# Side-chain swaps in a minibinder against an HPt domain protein

A tryptophan lies on one helix of this binding site, offering its broad indole ring to a partner's side chains. It belongs to the target, a histidine-containing phosphotransfer (HPt) domain-containing protein from Sphingomonadales.

Target sequence: MSYEAGNLDMALTAVVGDDPLLIHDLRRAFLESADRQIDMASRARDEAAWKQALWRLRGLSGSFGILPMIALAEEAEQARPGDAKMLKRLRAVLDELAAG

Starting minibinder: MTIKEKKVAALRRILESLGAAAKEVKRKVREYGNDQDDLDIDDAEFRKFAKFAKEIIEKVKAQ

A model of the two together, with the target as the first chain:
């Protein structure tokens, strides 16, 4: 079952249980790392750099069970490096996760 | 298992998953032929998160 983009706290609760302080720390760590990988993808000068950032984003998302980001990262690694529509979708998902 | 032990176990599973992801990224990068500064950045990013996770585990144990 996929989570809606705004349900990061629910995904983290499923992994570590209902512990607000722990969820807060993990949420911050995930969002900072994911933001950095999307930024790196946006700056990629070639296919290798593009794929590397998205492979890392997928691995990070998979470790926390963030299904919508897993799916999008997998789709993005097959897209043309720097694909503007893909970057917009990646940023939108991250923004929705951050709003929650 | 106690609640504390379950939290530590969950955090360790996350840490192991991140380690596996880091190894897989390195394998794909090497196979793709890119072995320069991008690989070092990837190590630093996963290393930073692993250190953070270990610090959280120690906090949970101390409660």
């Amino acid at each position: 079952m996929s989570y809606e983009a705004g349900n990061l706290d629910m995904a983290l609760t499923a992994v570590v249980g209902d512990d607000p302080l722990l969820i807060h720390d993990l949420r911050r760590a995930f969002l900072e790392s994911a933001d950095r990988q999307i930024d790196m993808a946006s700056r990629a000068r070639d296919e290798a750099a593009w794929k590397q950032a998205l492979w890392r984003l997928r691995g990070l998302s998979g470790s926390f069970g963030i299904l919508p980001m897993i799916a999008l990262a997998e789709e993005a690694e097959q897209a043309r490096p720097g694909d503007a529509k893909m970057l917009k979708r990646l940023r939108a998902v991250l923004d929705e996760l951050a709003a929650g | 298992m106690t609640i504390k032990e379950k939290k530590v176990a969950a955090l360790r599973r996350i840490l192991e998953s991140l380690g596996a992801a880091a190894k897989e990224v390195k394998r794909k990068v090497r196979e793709y032929g890119n072995d320069q500064d991008d690989l070092d950045i990837d190590d630093a990013e996963f290393r930073k998160f692993a250190k953070f996770a270990k610090e959280i585990i120690e906090k949970v144990k101390a409660q």

The 63-residue binder laid two helices across the site. The first ran from the target's Asp19, past Leu22, Leu26, Phe64 and Ser63, to that tryptophan, Trp55. The second returned along the target's Arg56, Arg36, Ala29 and Asp25.

All structures and binding outcomes here were computed rather than measured. Each mutant carried swaps in the binder and was compared with the working design, the best sequence up to that point.

## D42V

With D42V, the binder was predicted to bind better. Asp42, in the second helix, had formed a salt bridge with target Arg56 and hydrogen bonds with it and target Gln52. Valine kept only the packing against the arginine, and binder Leu18 lost touch with target Leu60. A compact nonpolar group may have suited the arginine's stem while costing less to strip of water. This mutant became the working design.

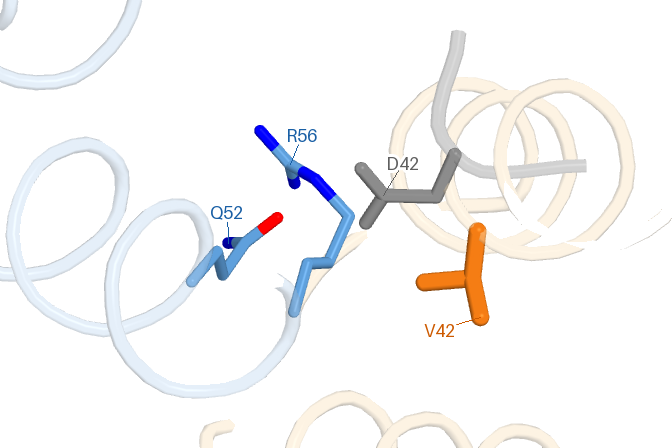
D42V beside target Gln52 and Arg56, with the old side chain gray, the new one orange and the target's residues blue. Throughout, dashed lines are the polar contacts of just the one model drawn; a bond that most other predictions lack is treated as absent in the text.

## V42I

The V42I mutant was predicted to bind worse. Isoleucine rested against target Arg56 just as valine had, so the contacts did not explain the decline, though the extra carbon may have crowded the spot. Valine stayed.

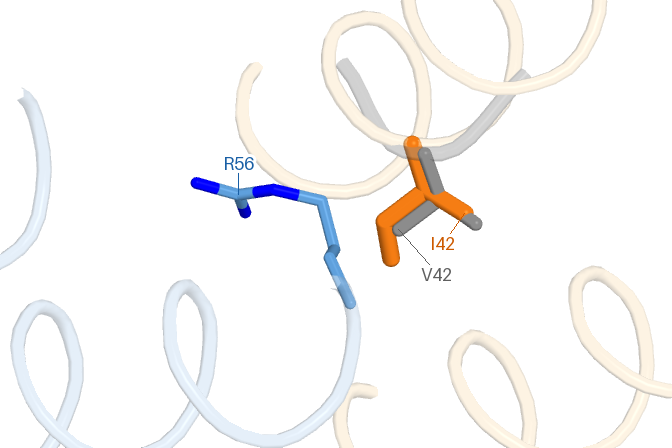
V42I next to target Arg56.

## E45G

Predicted binding was far worse after E45G. In the second helix, Glu45 had paired with target Arg36, hydrogen-bonded to target Gln37 and lain against target Met40 and Arg56. The mutant could not be placed reliably on the target and was dropped. Glycine may have loosened the helix as well as removing the side chain.

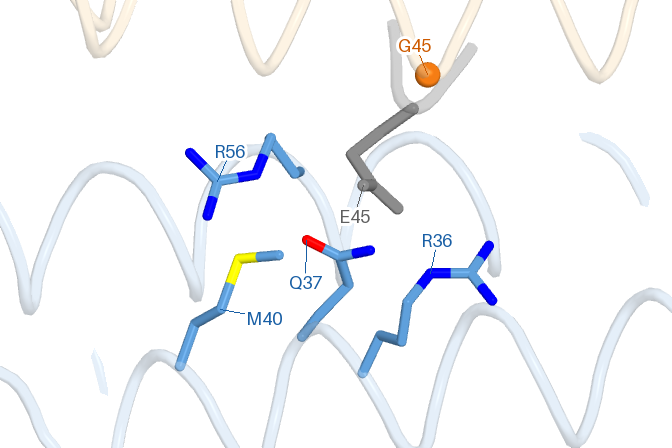
E45G laid onto the earlier design's pose, with target Arg36, Gln37, Met40 and Arg56.

## K28L+E45D

Together, K28L+E45D gave a mutant predicted to bind far worse. Lys28, in the first helix, had leaned on target Trp55, while aspartate kept the charge of Glu45 on a shorter arm. No dependable complex emerged, so neither swap could be singled out, and both were discarded.

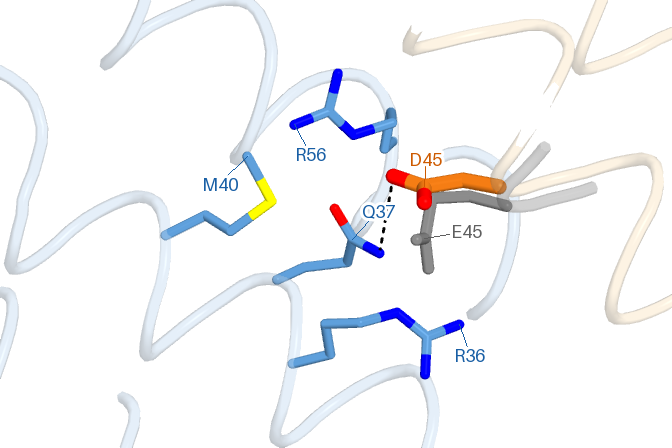
E45D among target Arg36, Gln37, Met40 and Arg56.

## V29P+F49D

The V29P+F49D mutant was predicted to bind far worse. Val29 had touched target Gln52 and Trp55 from the first helix, and Phe49 had covered target Ala29, Phe30 and Phe64 from the second. The mutant's binding mode was uncertain, and it was set aside. Proline, which lacks a backbone amide hydrogen, may have disrupted its helix, but its effect was not isolated.

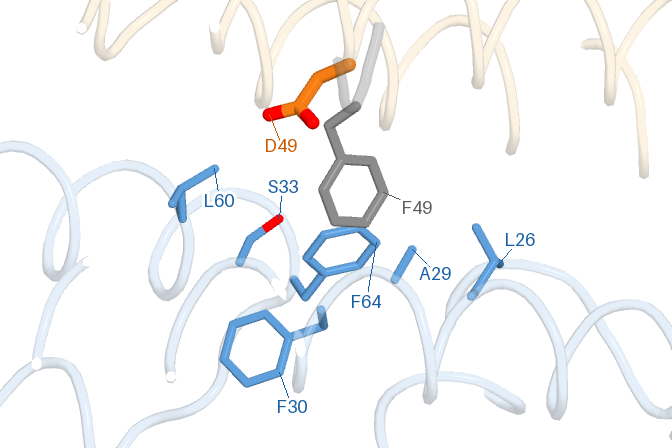
F49D superimposed on the earlier design's pose, near target Leu26, Ala29, Phe30, Ser33, Leu60 and Phe64.

## Y32M+F49D

With Y32M+F49D, the binder was predicted to bind far better. Late in the first helix, Met32 kept tyrosine's packing against target Ala48 and Trp55 but gave up target Lys51 and a hydrogen bond to target Glu47. Asp49 traded nonpolar contacts for a hydrogen bond to target Ser33 and a salt bridge with target Arg36. Elsewhere, binder Ile14 reached target Leu26, and binder Ser17 and Leu18 gained backbone hydrogen bonds to target Ser63.

The new polar pairing plausibly helped, although the swaps shared the credit. The result also pointed to proline as the previous mutant's likelier problem. Both swaps entered the working design.

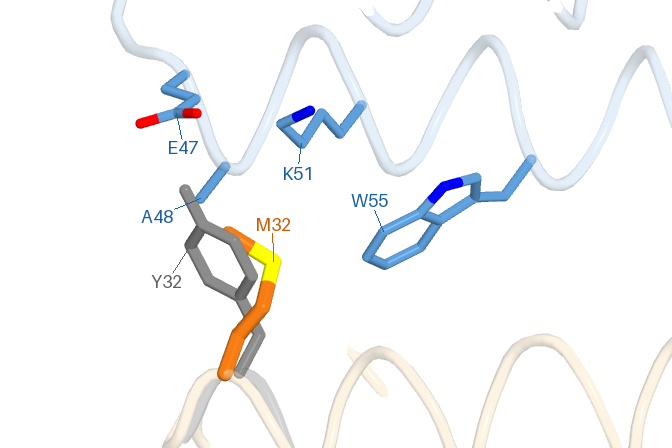
Y32M with target Glu47, Ala48, Lys51 and Trp55.

## S17G

S17G left predicted binding about the same. In the first helix, glycine lost serine's side-chain hydrogen bond and packing with target Ser63 but kept the backbone bond, suggesting that the hydroxyl added little. Serine was retained.

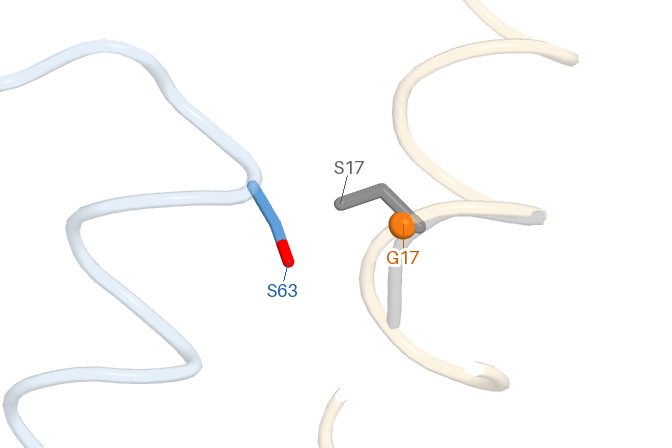
S17G beside target Ser63.

## Q63D

The Q63D mutant was predicted to bind about as well as the working design. Neither residue made a lasting contact with the target from the binder's C-terminal loop, and the swap was not kept.

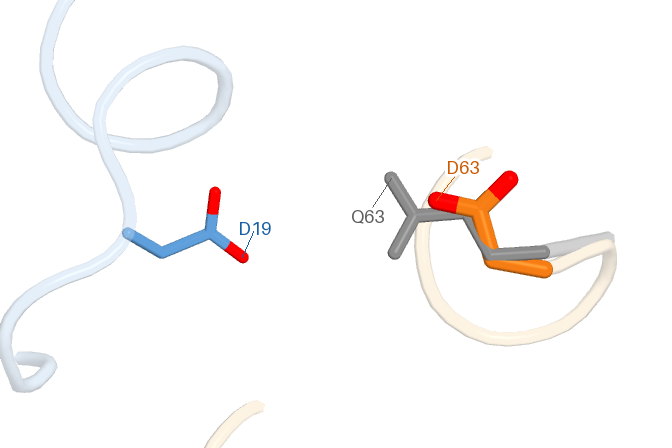
Q63D shown with target Asp19.

## M32R+F46L

M32R+F46L made little difference to predicted binding. Arg32 formed a salt bridge with target Glu47 and lay along target Lys51 and Trp55, leaving target Ala48. In the second helix, Leu46 lost phenylalanine's contacts with target Arg56 and Gly59. The effects may have cancelled or both been small, and neither swap was adopted.

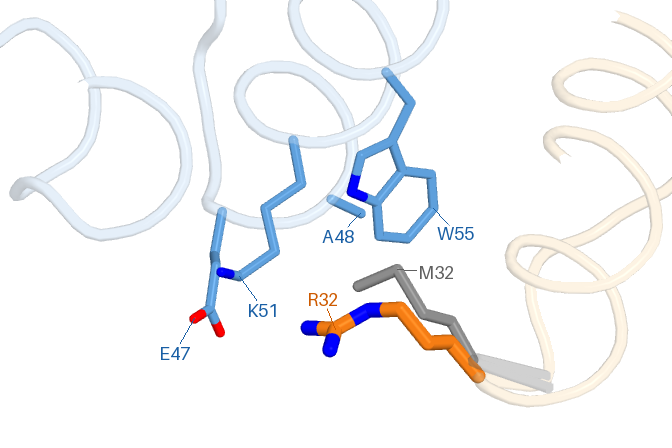
M32R near target Glu47, Ala48, Lys51 and Trp55.

## D38E+K59Y

Predicted binding held steady with D38E+K59Y. At one end of the second helix, Glu38 touched target Gln52 as aspartate had. At the other, Tyr59 exchanged a salt bridge with target Asp25 for a glancing contact with target Leu21. Binder Leu18 gained target Phe64, while binder Val29 and Phe46 lost target Trp55 and Arg56, respectively. The salt bridge appeared dispensable here, but the working design stood.

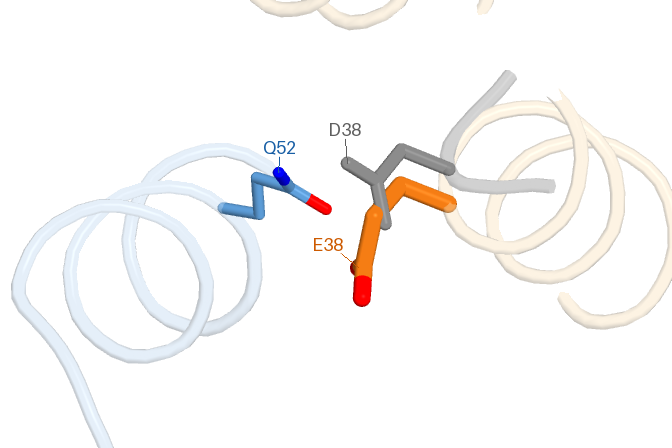
D38E beside target Gln52.

## L18A+K28E

The L18A+K28E mutant was predicted to bind far worse. Ala18 kept the backbone hydrogen bond to target Ser63 but no longer packed against it. Glu28 stayed on target Trp55 and added a salt bridge with target Arg58. Binder Ile14 and Phe46 slipped off target Leu26 and Arg56, and binder Ser17 lost its backbone bond. Removing leucine's bulk may have unseated the first helix, though the charge reversal could also have contributed. Both swaps were dropped.

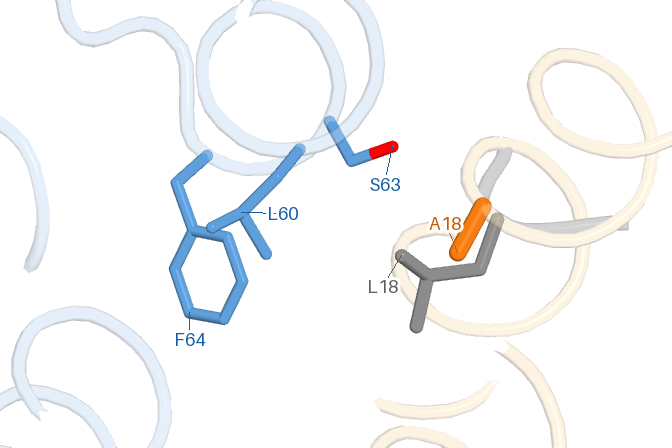
L18A with target Leu60, Ser63 and Phe64.

## F46H+A53I

F46H+A53I produced a mutant predicted to bind better. His46 made no persistent contact, giving up target Arg56 and Gly59. Further along the second helix, Ile53 reached target Phe64, which alanine had not, and binder Leu18 met the same ring. Fuller burial of that phenylalanine was a plausible cause, although neither swap was tested alone. This became the working design.

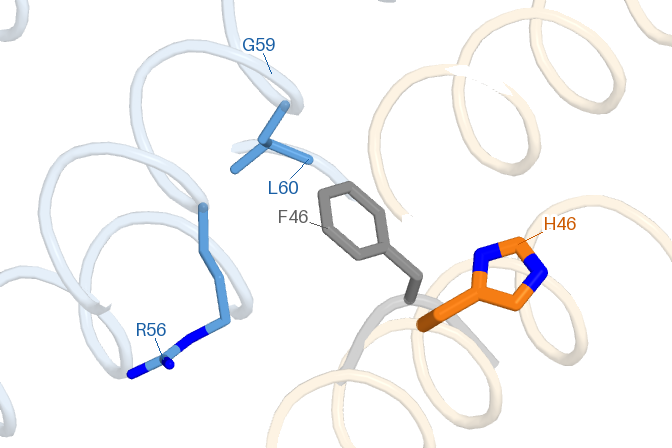
F46H near target Arg56, Gly59 and Leu60.

## L18T+I53M

With L18T+I53M, predicted binding was essentially unchanged. Thr18 kept its backbone hydrogen bond but lost leucine's packing against target Leu60, Ser63 and Phe64. Met53 held target Phe64 and picked up target Leu26 as binder Ile14 released it. The longer methionine may have compensated for the smaller threonine. The pair was not carried forward.

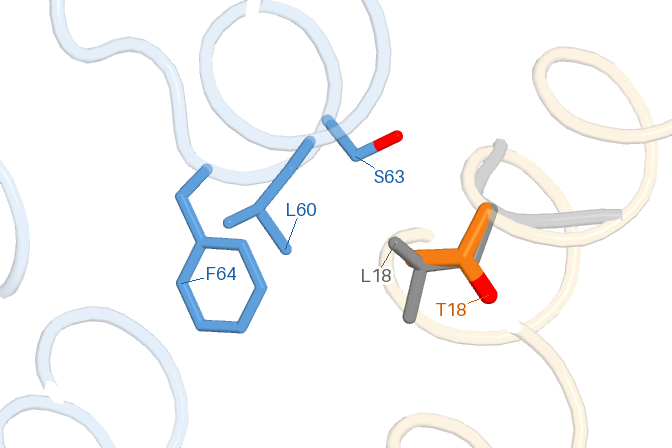
L18T beside target Leu60, Ser63 and Phe64.

## E45D+F52A

The E45D+F52A mutant was predicted to bind about equally well. Asp45 kept the links to target Arg36 and Gln37, lost target Met40 and added a salt bridge with target Arg56. In the same helix, Phe52 had covered target Arg28 and Ala29, whereas alanine only grazed the latter. Aspartate was thus tolerated here, suggesting that the earlier K28L+E45D result involved the leucine or the different surrounding sequence. The working design stayed.

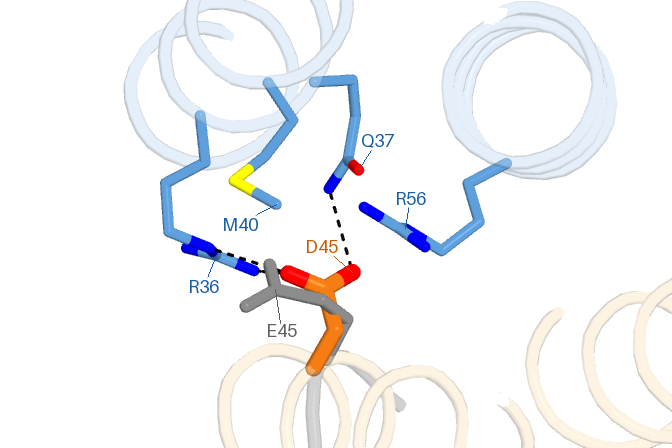
E45D with target Arg36, Gln37, Met40 and Arg56.

## I14V

I14V had no clear effect on predicted binding. Isoleucine had reached target Val15, Leu26 and Phe64 from the first helix, while valine met only the last. That contact seemed sufficient, though isoleucine was retained.

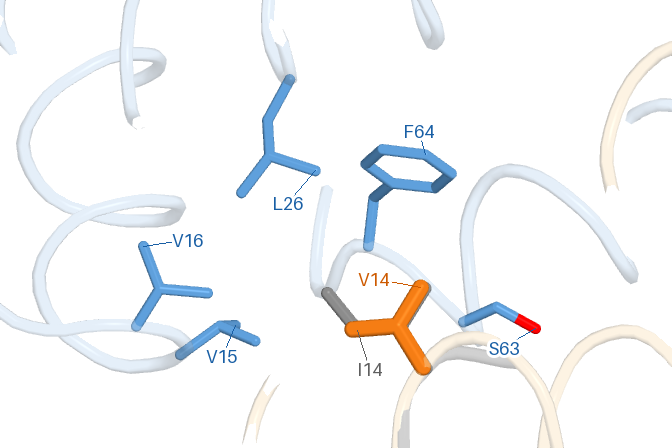
I14V among target Val15, Val16, Leu26, Ser63 and Phe64.

## E45S+F52A

Predicted binding remained similar after E45S+F52A. Ser45 kept only the hydrogen bond to target Gln37, and Ala52 again just brushed target Ala29. Glutamate, aspartate and serine all made that bond, so it may have mattered more than charge, at least with binder Asp49 already paired to target Arg36. Neither swap was kept.

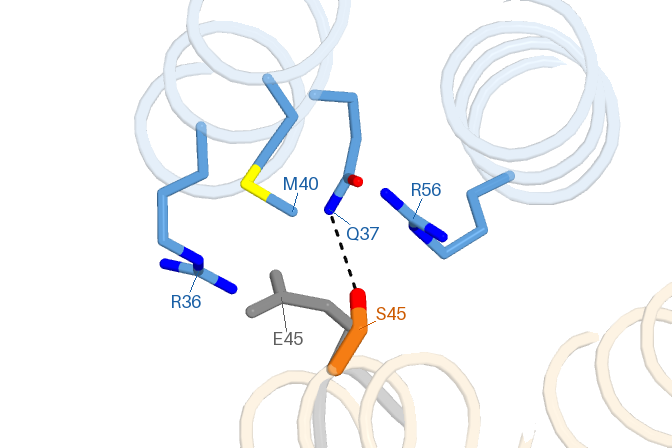
E45S near target Arg36, Gln37, Met40 and Arg56.

## D38L+K48L

The D38L+K48L mutant was predicted to bind much as before. Leu38 abandoned a hydrogen bond to target Gln52 and settled against target Ala48 and Ala49. In the second helix, Leu48 removed a positive charge beside target Arg36 but scarcely reached that residue. Binder Ile41 and Glu45 gained packing against target Met40 and Arg36, while binder Ser17 lost its backbone bond. Any relief of repulsion brought no net benefit, and the pair was left out.

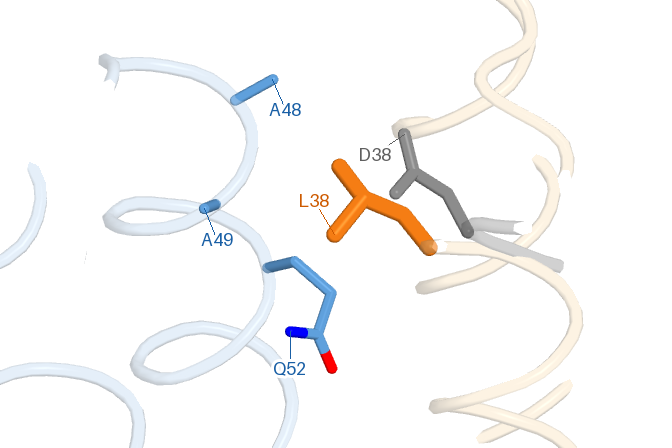
D38L with target Ala48, Ala49 and Gln52.

## I41A+F52S

I41A+F52S left the predicted binding about level. In the second helix, Ile41 had only skimmed target Met40 and Arg56, and alanine made no stable contact. Ser52 lost target Arg28 and hardly met target Ala29. Binder Lys28 came near the like-charged target Arg58, and binder Ser17 lost its backbone bond. Both swapped positions appeared peripheral, and the working design was unchanged.

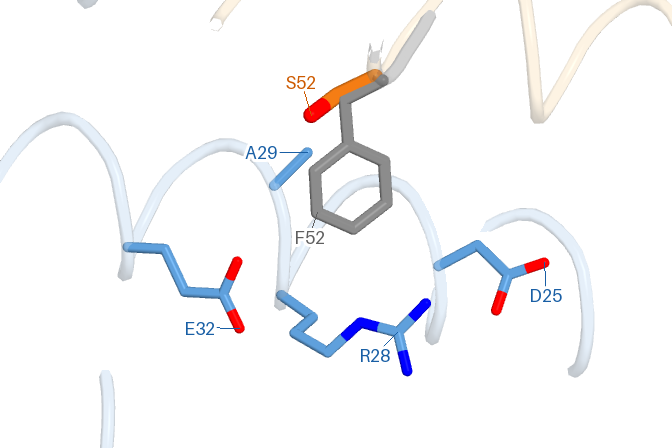
F52S beside target Asp25, Arg28, Ala29 and Glu32.

## V42Y+F52R

With V42Y+F52R, the binder was predicted to bind worse. Tyr42 pressed against target Arg56, which valine by now touched only lightly. Arg52 kept target Ala29 and paired with target Glu32, but sat close to the positive target Arg28. Binder Leu18 and Val25 lost target Phe64 and Arg56, respectively. Bulk at position 42, repulsion at 52 or both may have been responsible, and the mutant was rejected.

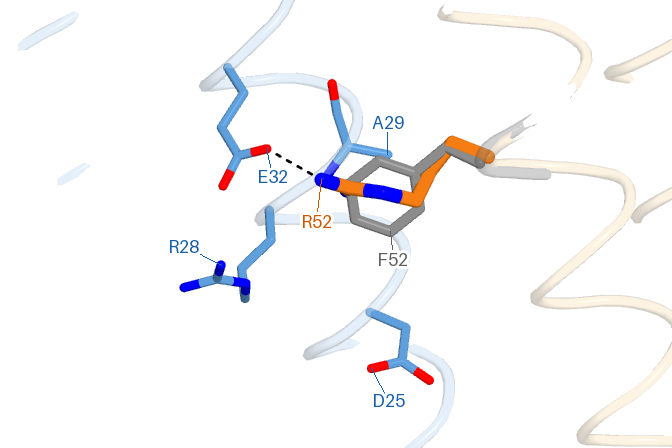
F52R with target Asp25, Arg28, Ala29 and Glu32.

## The final design

The best design overall carried Y32M+D42V+F46H+F49D+A53I. It was predicted to bind far better than the start, with a confidently modelled interface.

Final sequence: MTIKEKKVAALRRILESLGAAAKEVKRKVREMGNDQDDLDIVDAEHRKDAKFIKEIIEKVKAQ

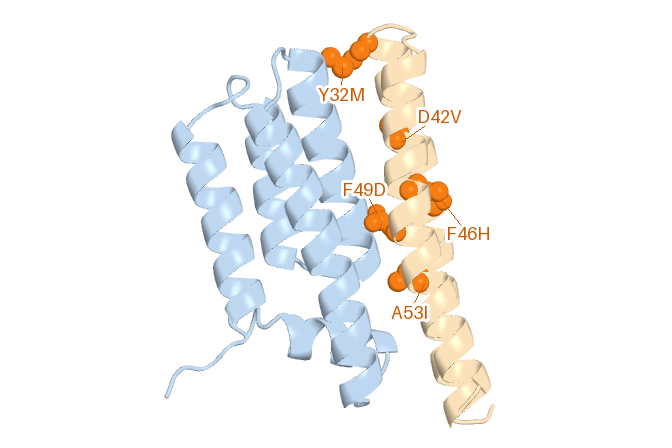
The whole final complex, with the target pale blue, the binder pale orange and side chains that differ from the start as orange spheres.

## What this target wants from a binder

The predictions favored nonpolar side chains at binder positions 14, 18 and 53 around target Phe64, with backbone hydrogen bonds to target Ser63 alongside. Binder Val25, Lys28 and Met32 supplied aliphatic surface for target Trp55. Binder Lys7, Leu11 and Ile56 also lined the interface but were never varied.

Along the second helix, the favored pattern was a compact valine at 42 near target Arg56, a hydrogen-bonding side chain at 45 for target Gln37, and aspartate at 49 facing target Ser33 and Arg36. Asp49 and Ile53 each arrived with a partner swap, so their individual value remained an inference. Binder positions 17, 38, 41, 48, 59 and 63 tolerated the changes tried, and 52 accepted small residues.

The predictions argued against glycine at 45 and residues larger than valine at 42. On the weaker evidence of paired swaps, they also disfavored proline at 29, alanine at 18, arginine at 52 and replacement of binder Lys28. An added salt bridge was no guarantee of better predicted binding, especially when packing elsewhere was lost.